The target is a carrier domain-containing protein from Bacillus, possibly just one domain of it: MTMDATPYDRFIKTIAFFSFINQNVTYINLLERSRGMNELTLTEVEEKIVQLVMNKLSLNEQPGRDDSLKALGLNSVQIVSFVISLEDTFHIAFEDEELHPDHFRTLDRLFTLVKNKLTKTL

The starting design is a minibinder of 70 residues: MKTEAESLIEKLKENPNDKEVLIEAFSYILEKLPDDYSEEDKEQLYQIFEYMMKNGGGAKYLIFLIKLLQ

Folding the sequences together gives this model.
Amino acid sequence: MTMDATPYDRFIKTIAFFSFINQNVTYINLLERSRGMNELTLTEVEEKIVQLVMNKLSLNEQPGRDDSLKALGLNSVQIVSFVISLEDTFHIAFEDEELHPDHFRTLDRLFTLVKNKLTKTL
Amino acid sequence: MKTEAESLIEKLKENPNDKEVLIEAFSYILEKLPDDYSEEDKEQLYQIFEYMMKNGGGAKYLIFLIKLLQ
């Protein structure tokens, strides 16, 4: 007998979600449109950027937001490869003016670059 | 007075789809690439160039790479 908790967990979470949604749909939609949607989206953006950086540099732990990515091994060829990965991941196209070395010095600068681009595109 | 890099960047901006200009820029990048780059990094550079030549719109990547190597 195989114990499969994943479908059961999804089902229970789905029912709880629909119950919550049915009771608060209009209020939640207004809050998400007016103040909360950008923060949720921005957190997901940061998580994706961290995944890309850790994969590119073969890191086992997330760097600090202000740690030098160059000191962690990010070189010029990898930066350009990483730009292409960002454009594919987020479905964006950076302008020439946005492609500046300072944006790739730290995670914090990367977050700002991508978030600003996504805000202008959206 | 423009440097060789600045002149090449200007060519790329004015001729972003000219394959001879793209090849010239890539050759400059290979010449300026630091000696301590690994074979994996060099292979990735060729893959970037191949991606650009297939997909178009790649001049911005060469411009950025030239700037990074300065």

The site is a largely hydrophobic face of the target, formed by Val77, Ile79, Val80, Val83, Ile84, Leu99, Pro101 and Phe104 and bordered by polar Asn75, Ser76, Ser81 and Glu87. The binder meets it mainly with its third and fourth helices. All structures here are computed, and every effect on binding is a call drawn from a predicted interface rather than a measurement. Each mutant is built on the incumbent, the best design so far, and compared with it.

The first mutant swaps binder leucine 22 to lysine and glutamate 43 to lysine. Neither original residue holds a lasting contact with the target. On a quick computational pass, the pair seems binding-neutral. The lysines find no partners either, which probably explains the indifference, and the starting design stays.

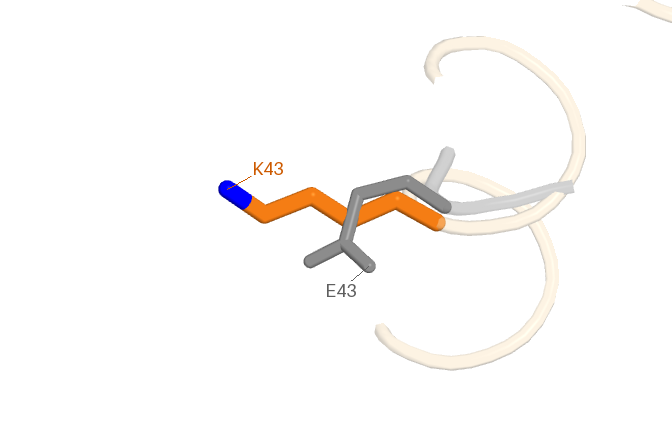
Glutamate 43 to lysine, with the old side chain in gray and the new in orange; target residues, blue in these close-ups, are too distant to appear here. Dashes in these pictures mark polar contacts in a single prediction; the text counts only contacts that most of the models share.

Next come lysine 13 to arginine and glutamine 47 to alanine. Binder Lys13 only grazes target Asp96, and Gln47 has no regular partner. For the binder carrying both, predicted association is on par with the incumbent, so neither is kept. Arg13 and binder Lys67 now form salt bridges with Asp96, binder Ile63 rests against it, and Ala47 meets target Pro7. However, binder Gln44 loses its packing with target Val77, as does Ile48 with Val80, so gains and losses may cancel.

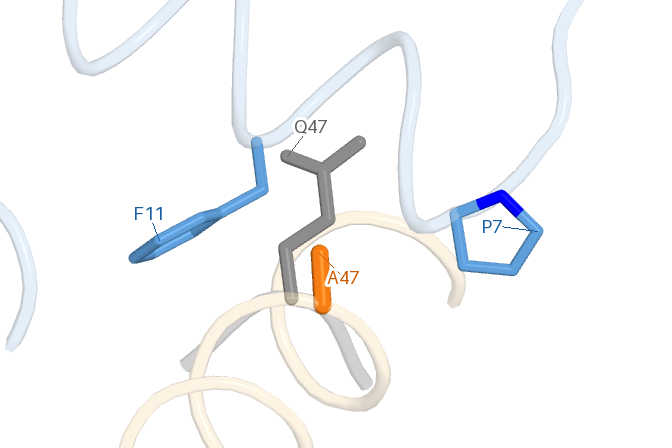
Glutamine 47 to alanine near target Pro7 and Phe11, with the old binder laid onto the new pose.

A single swap takes glutamine 44 to leucine. In the binder's third helix, Gln44 lies against target Val77 and Ser81 and hydrogen-bonds to the serine. Against the target, the swap makes for a better predicted binder, and this mutant becomes the incumbent. Leu44 gives up the hydrogen bond but touches Val77, Gln78 and Ser81. Binder Asp41 gains a hydrogen bond to Gln78, and binder Leu65 reaches Val77. Burying a polar amide costs it its bonds to water, so a hydrocarbon side chain plausibly suits the spot beside Val77 better.

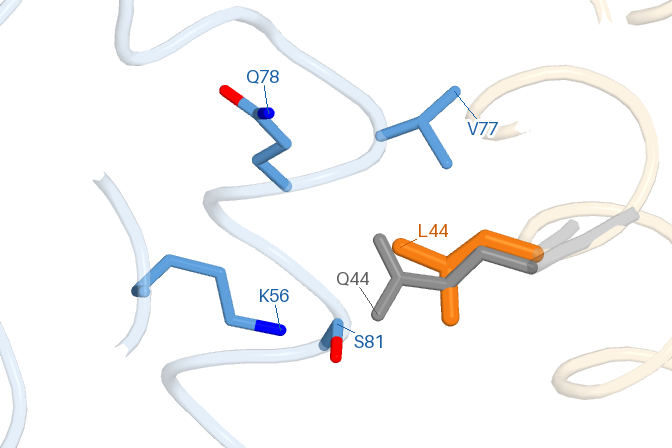
Glutamine 44 to leucine among target Lys56, Val77, Gln78 and Ser81.

With Leu44 in place, glutamate 43 to lysine is tried alone. Glu43 still makes no consistent contact with the target. Checked in silico, the swap looks like a wash, and it is dropped. Lys43 is equally unengaged, so the reversed charge apparently has little to act on.

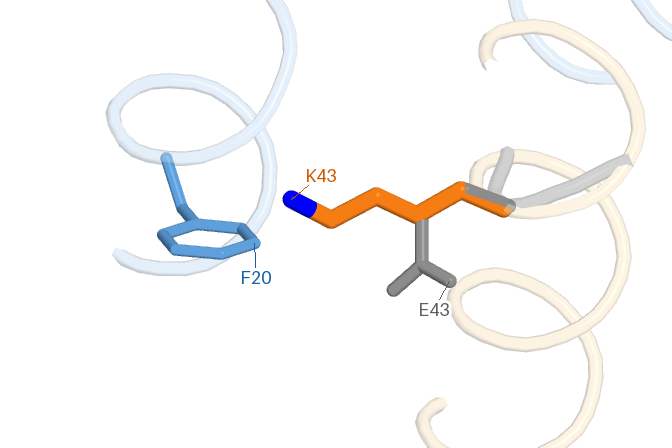
Glutamate 43 to lysine near target Phe20, with the old binder laid onto the new pose.

Another mutant pairs aspartate 41 to glycine with isoleucine 63 to valine. Binder Asp41 hydrogen-bonds to target Asn75 and Gln78, while Ile63 just brushes Asp96. By the prediction, the pair probably impairs binding severely, and the incumbent stands. The binder can no longer be placed reliably, so there are no new contacts to read. Glycine cannot make those side-chain hydrogen bonds and tends to destabilize helices, making it the likelier culprit, but neither swap is tested alone.

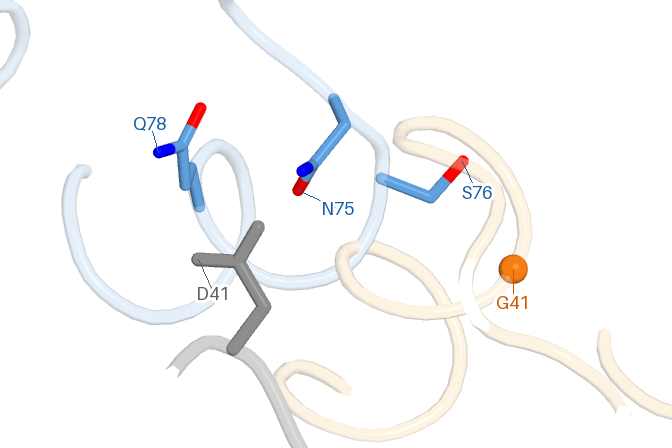
Aspartate 41 to glycine near target Asn75, Ser76 and Gln78, with the mutant laid onto the earlier design's pose.

Leucine 69 to alanine alters the end of the binder's fourth helix, where Leu69 sits against target Ser76. The expected effect on affinity is strongly detrimental, and the swap is discarded. Ala69 loses hold of the target, the binder shifts, and its Leu65 comes away from target Val77. The lost Ser76 contact seems small for such an effect, so the leucine may also brace this helix in its binding position.

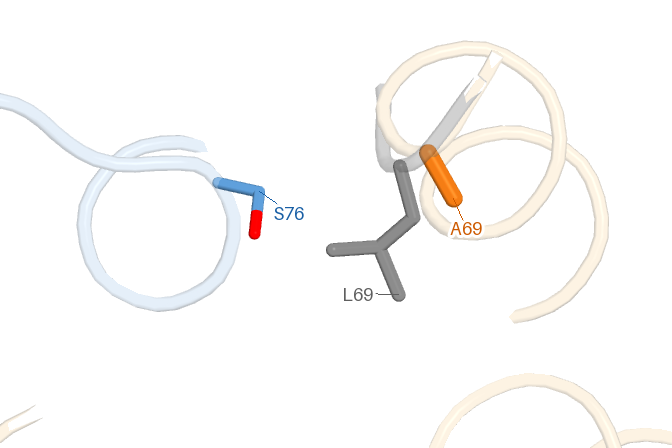
Leucine 69 to alanine beside target Ser76.

Lysine 13 to arginine returns, now with phenylalanine 64 to leucine. Binder Lys13 skims target Asp96, whereas Phe64 nestles among target Ile79, Val83, Leu99, His100, Pro101 and Phe104. On a quick computational pass, the pair seems to help binding, and both swaps join Leu44 in the new incumbent. Arg13 lies against Asp96 and forms a salt bridge with it. Leu64 keeps Leu99, Pro101 and Phe104, lets go of the others and adds Val80. Binder Lys60 and Ile63 also settle against Asp96, and Lys67 against Pro101.

The smaller leucine may let the helix seat more closely, while arginine's long, broad-tipped side chain suits a carboxylate. Arg13 brought no predicted gain earlier, but it had a different companion swap and background, so the credit cannot be divided.

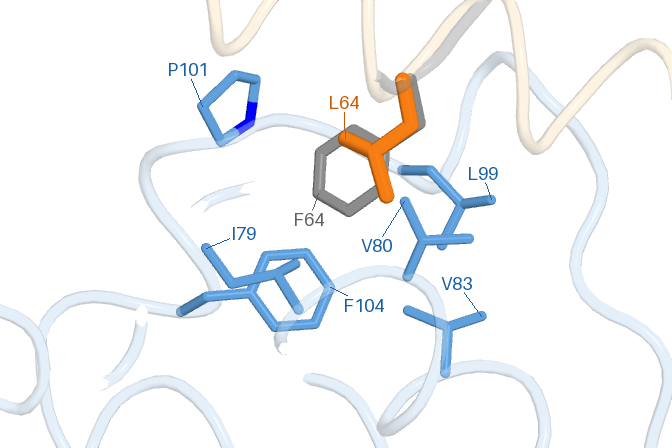
Phenylalanine 64 to leucine among target Ile79, Val80, Val83, Leu99, Pro101 and Phe104, with the old binder laid onto the new pose.

Aspartate 35 to glutamate changes a binder loop residue with no regular partner on the target. For the binder carrying it, computed association is level with the incumbent, which stays. Glu35 is no more involved, as one might expect from a slightly longer side chain of the same charge outside the interface.

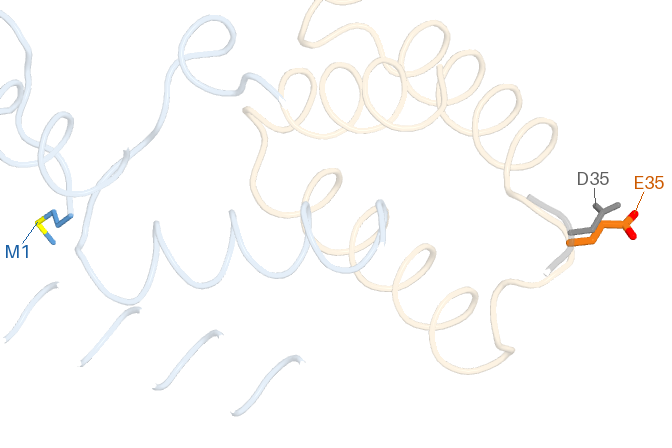
Aspartate 35 to glutamate near target Met1.

Leucine 45 to tryptophan arrives together with lysine 60 to isoleucine. Binder Leu45 touches target Val77. Lys60 forms a salt bridge with target Glu87, hydrogen-bonds to the backbone of Phe94, and lies along Asp96 and Leu99. Against the target, these swaps make for a far worse predicted binder and are rejected. No trustworthy bound arrangement emerges. Isoleucine cannot replace the lysine's charged amino group, and tryptophan may be too bulky beside Val77; either or both could be responsible.

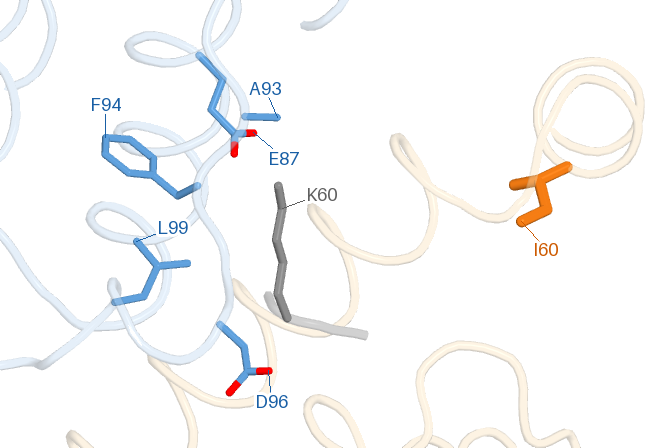
Lysine 60 to isoleucine near target Glu87, Ala93, Phe94, Asp96 and Leu99, with the mutant laid onto the earlier design's pose.

The following mutant combines glutamate 43 to lysine with leucine 65 to phenylalanine. In the present incumbent, Glu43 has acquired a salt bridge to target Arg10, and Leu65 covers target Ser76, Val77 and Val80. Checked in silico, the pair looks like an even trade and is not adopted. Lys43 forfeits the bridge, while Phe65 retains the leucine's partners. Binder Asp41 loses its bond to target Gln78, and Ile48 parts from Ile84. The ring appears to fit, though the contacts do not explain why these losses cost so little.

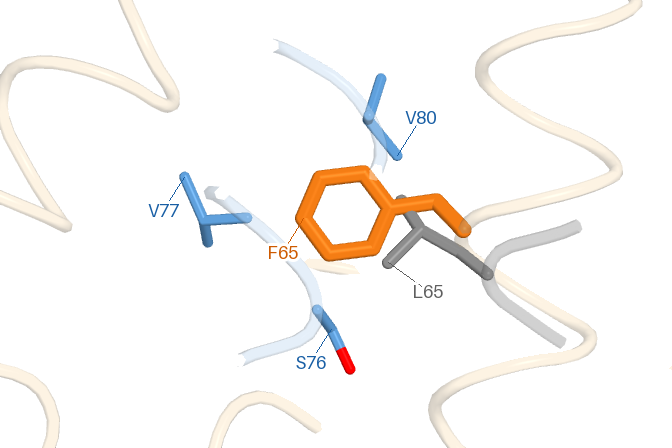
Leucine 65 to phenylalanine against target Ser76, Val77 and Val80.

Now tyrosine 37 to isoleucine accompanies methionine 52 to alanine. From a binder loop, Tyr37 touches target Asn75 and Val77 and hydrogen-bonds to the backbone of Ser76; Met52 has no persistent target contact. The prediction is that the pair probably makes no difference to binding, so the incumbent remains. Ile37 only skims Val77, and Ala52 stays uninvolved. The binder's Asp41, Leu44 and Ile48 lose contact with target Gln78, Val77 and Ser81, respectively. In exchange, Asp41 meets Val77, and binder Lys67 hydrogen-bonds to the backbones of Asp96 and Leu99, which may compensate.

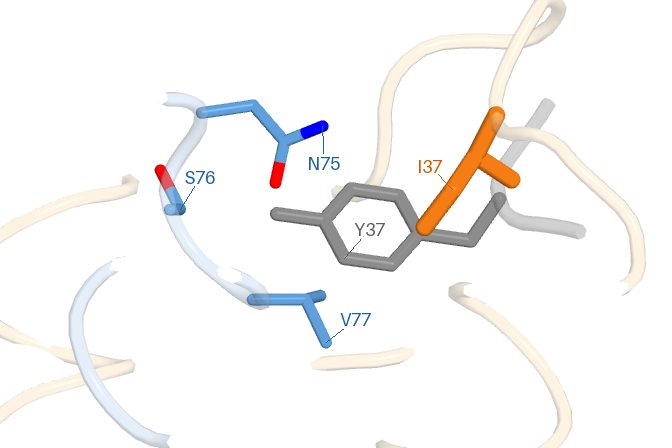
Tyrosine 37 to isoleucine beside target Asn75, Ser76 and Val77.

Glutamine 47 to alanine is then paired with leucine 65 to phenylalanine. Binder Gln47 now rests on the target's Lys13 and hydrogen-bonds to its backbone, while Leu65 covers Ser76, Val77 and Val80. No effect on affinity is expected, and neither swap is retained. Phe65 again preserves its partners, and Ala47 moves to target Pro7 and Tyr8. Binder Glu43 also meets Pro7, and Leu44 and Ile48 reach target Phe11, though Ile48 leaves Ile84. The new nonpolar contacts may offset the lost hydrogen bond.

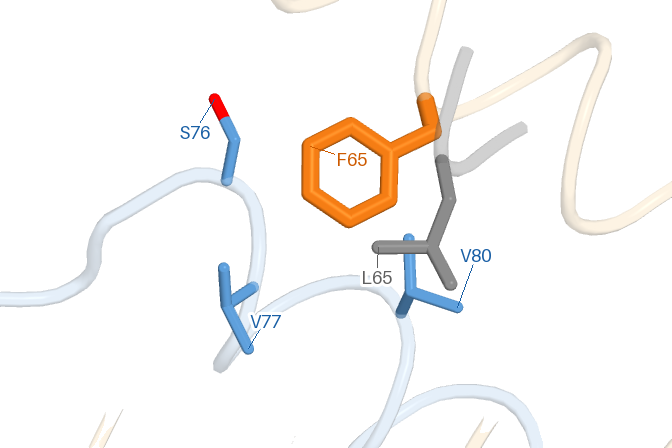
Leucine 65 to phenylalanine, with target Ser76, Val77 and Val80.

Glutamate 31 to serine falls in the binder's second helix, where Glu31 has no lasting target contact. A quick computational pass suggests it is binding-neutral, leaving the incumbent in place. Ser31 also stays clear of the target, so the lost charge probably matters little.

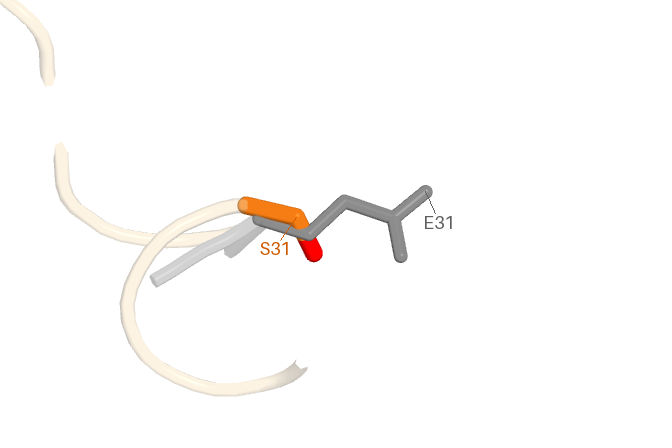
Glutamate 31 to serine, with no target residue near enough to draw.

Phenylalanine 49 to leucine changes a third-helix binder residue that likewise makes no consistent target contact. For the binder carrying it, predicted association is disfavored relative to the incumbent, and Phe49 stays. The binding arrangement shifts: Leu49 meets target Phe11 and Thr14, while binder Ile23, Phe26 and Glu50 reach target Ile12, Phe11 and Phe18, respectively. The phenylalanine may support the binder's own core and so position its helices. New contacts need not mean a better interface.

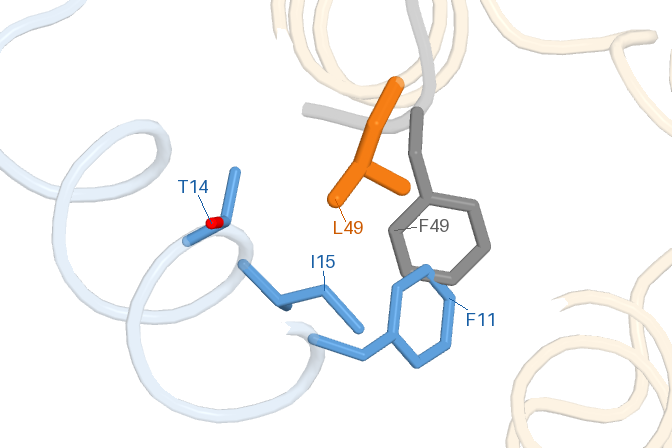
Phenylalanine 49 to leucine near target Phe11, Thr14 and Ile15, with the old binder laid onto the new pose.

Glutamine 47 to alanine also appears by itself, removing the side chain that lies against target Lys13 and bonds to its backbone. Against the target, it makes for an essentially unchanged binder by prediction, and it is not kept. Ala47 touches target Pro7, Tyr8 and Phe11; binder Glu43 again meets Pro7, and Leu44 and Ile48 meet Phe11. This end of the target seems to accommodate polar or nonpolar contacts about equally.

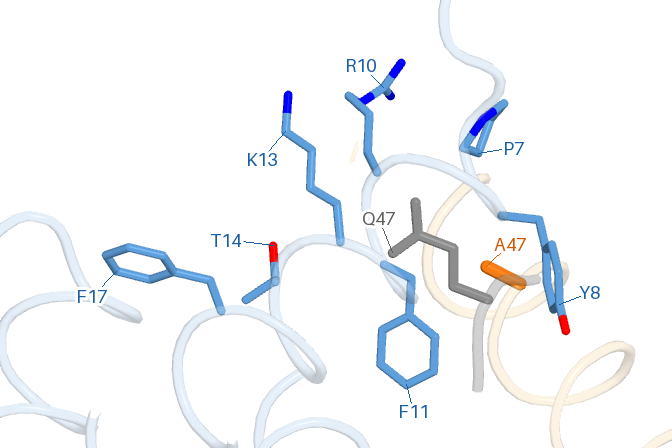
Glutamine 47 to alanine near target Pro7, Tyr8, Arg10, Phe11, Lys13, Thr14 and Phe17.

Glutamate 43 to lysine is tested alone on this incumbent, where Glu43 forms its salt bridge with target Arg10. Checked in silico, it looks like a wash, and Glu43 remains. Lys43 finds no replacement partner. Salt bridges at an interface's edge often add little because water competes for both charges, which could explain this result.

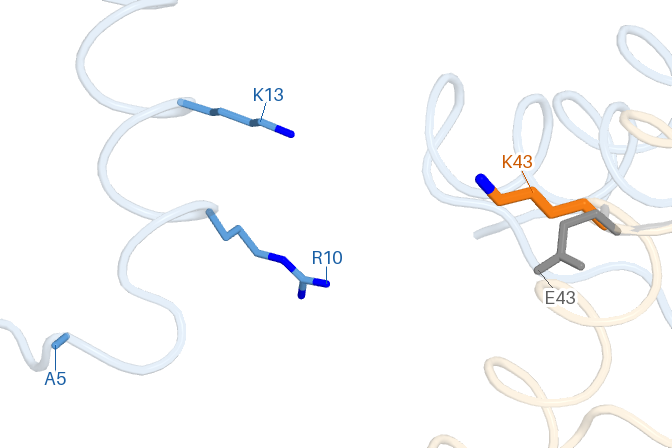
Glutamate 43 to lysine near target Ala5, Arg10 and Lys13.

The best design overall carries lysine 13 to arginine, glutamine 44 to leucine and phenylalanine 64 to leucine. It is predicted to bind better than the start, with a confidently modelled interface: MKTEAESLIEKLRENPNDKEVLIEAFSYILEKLPDDYSEEDKELLYQIFEYMMKNGGGAKYLILLIKLLQ

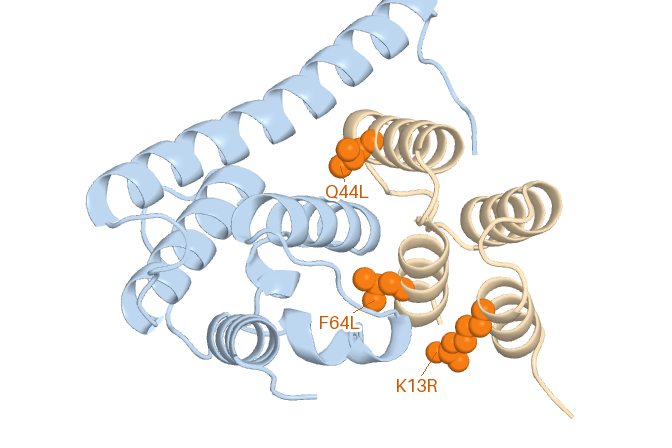
The final complex, with the target pale blue, the binder pale orange and the side chains that differ from the start as orange spheres.

The predictions favor a binder that covers this target's hydrophobic face with medium-sized nonpolar side chains. Leucine is preferred over glutamine at binder position 44, beside target Val77 and Ser81. Leu64, facing Val80, Leu99, Pro101 and Phe104, is favored together with Arg13, which pairs with Asp96. Binder Ile48, Tyr61 and Leu68 complete the modelled cover, although they are never varied, and position 65 appears to accept leucine or phenylalanine.

Around that patch, the predictions favor retaining binder Asp41 for target Asn75 and Gln78, and Lys60 for Glu87 and the Phe94 backbone, though the evidence for each comes from a double swap. They argue against shrinking Leu69 to alanine or Phe49 to leucine, and against combining Gly41 with Val63 or Trp45 with Ile60. The swaps tried at binder positions 22, 31, 35, 37, 43, 47 and 52 appear tolerated but bring no predicted gain.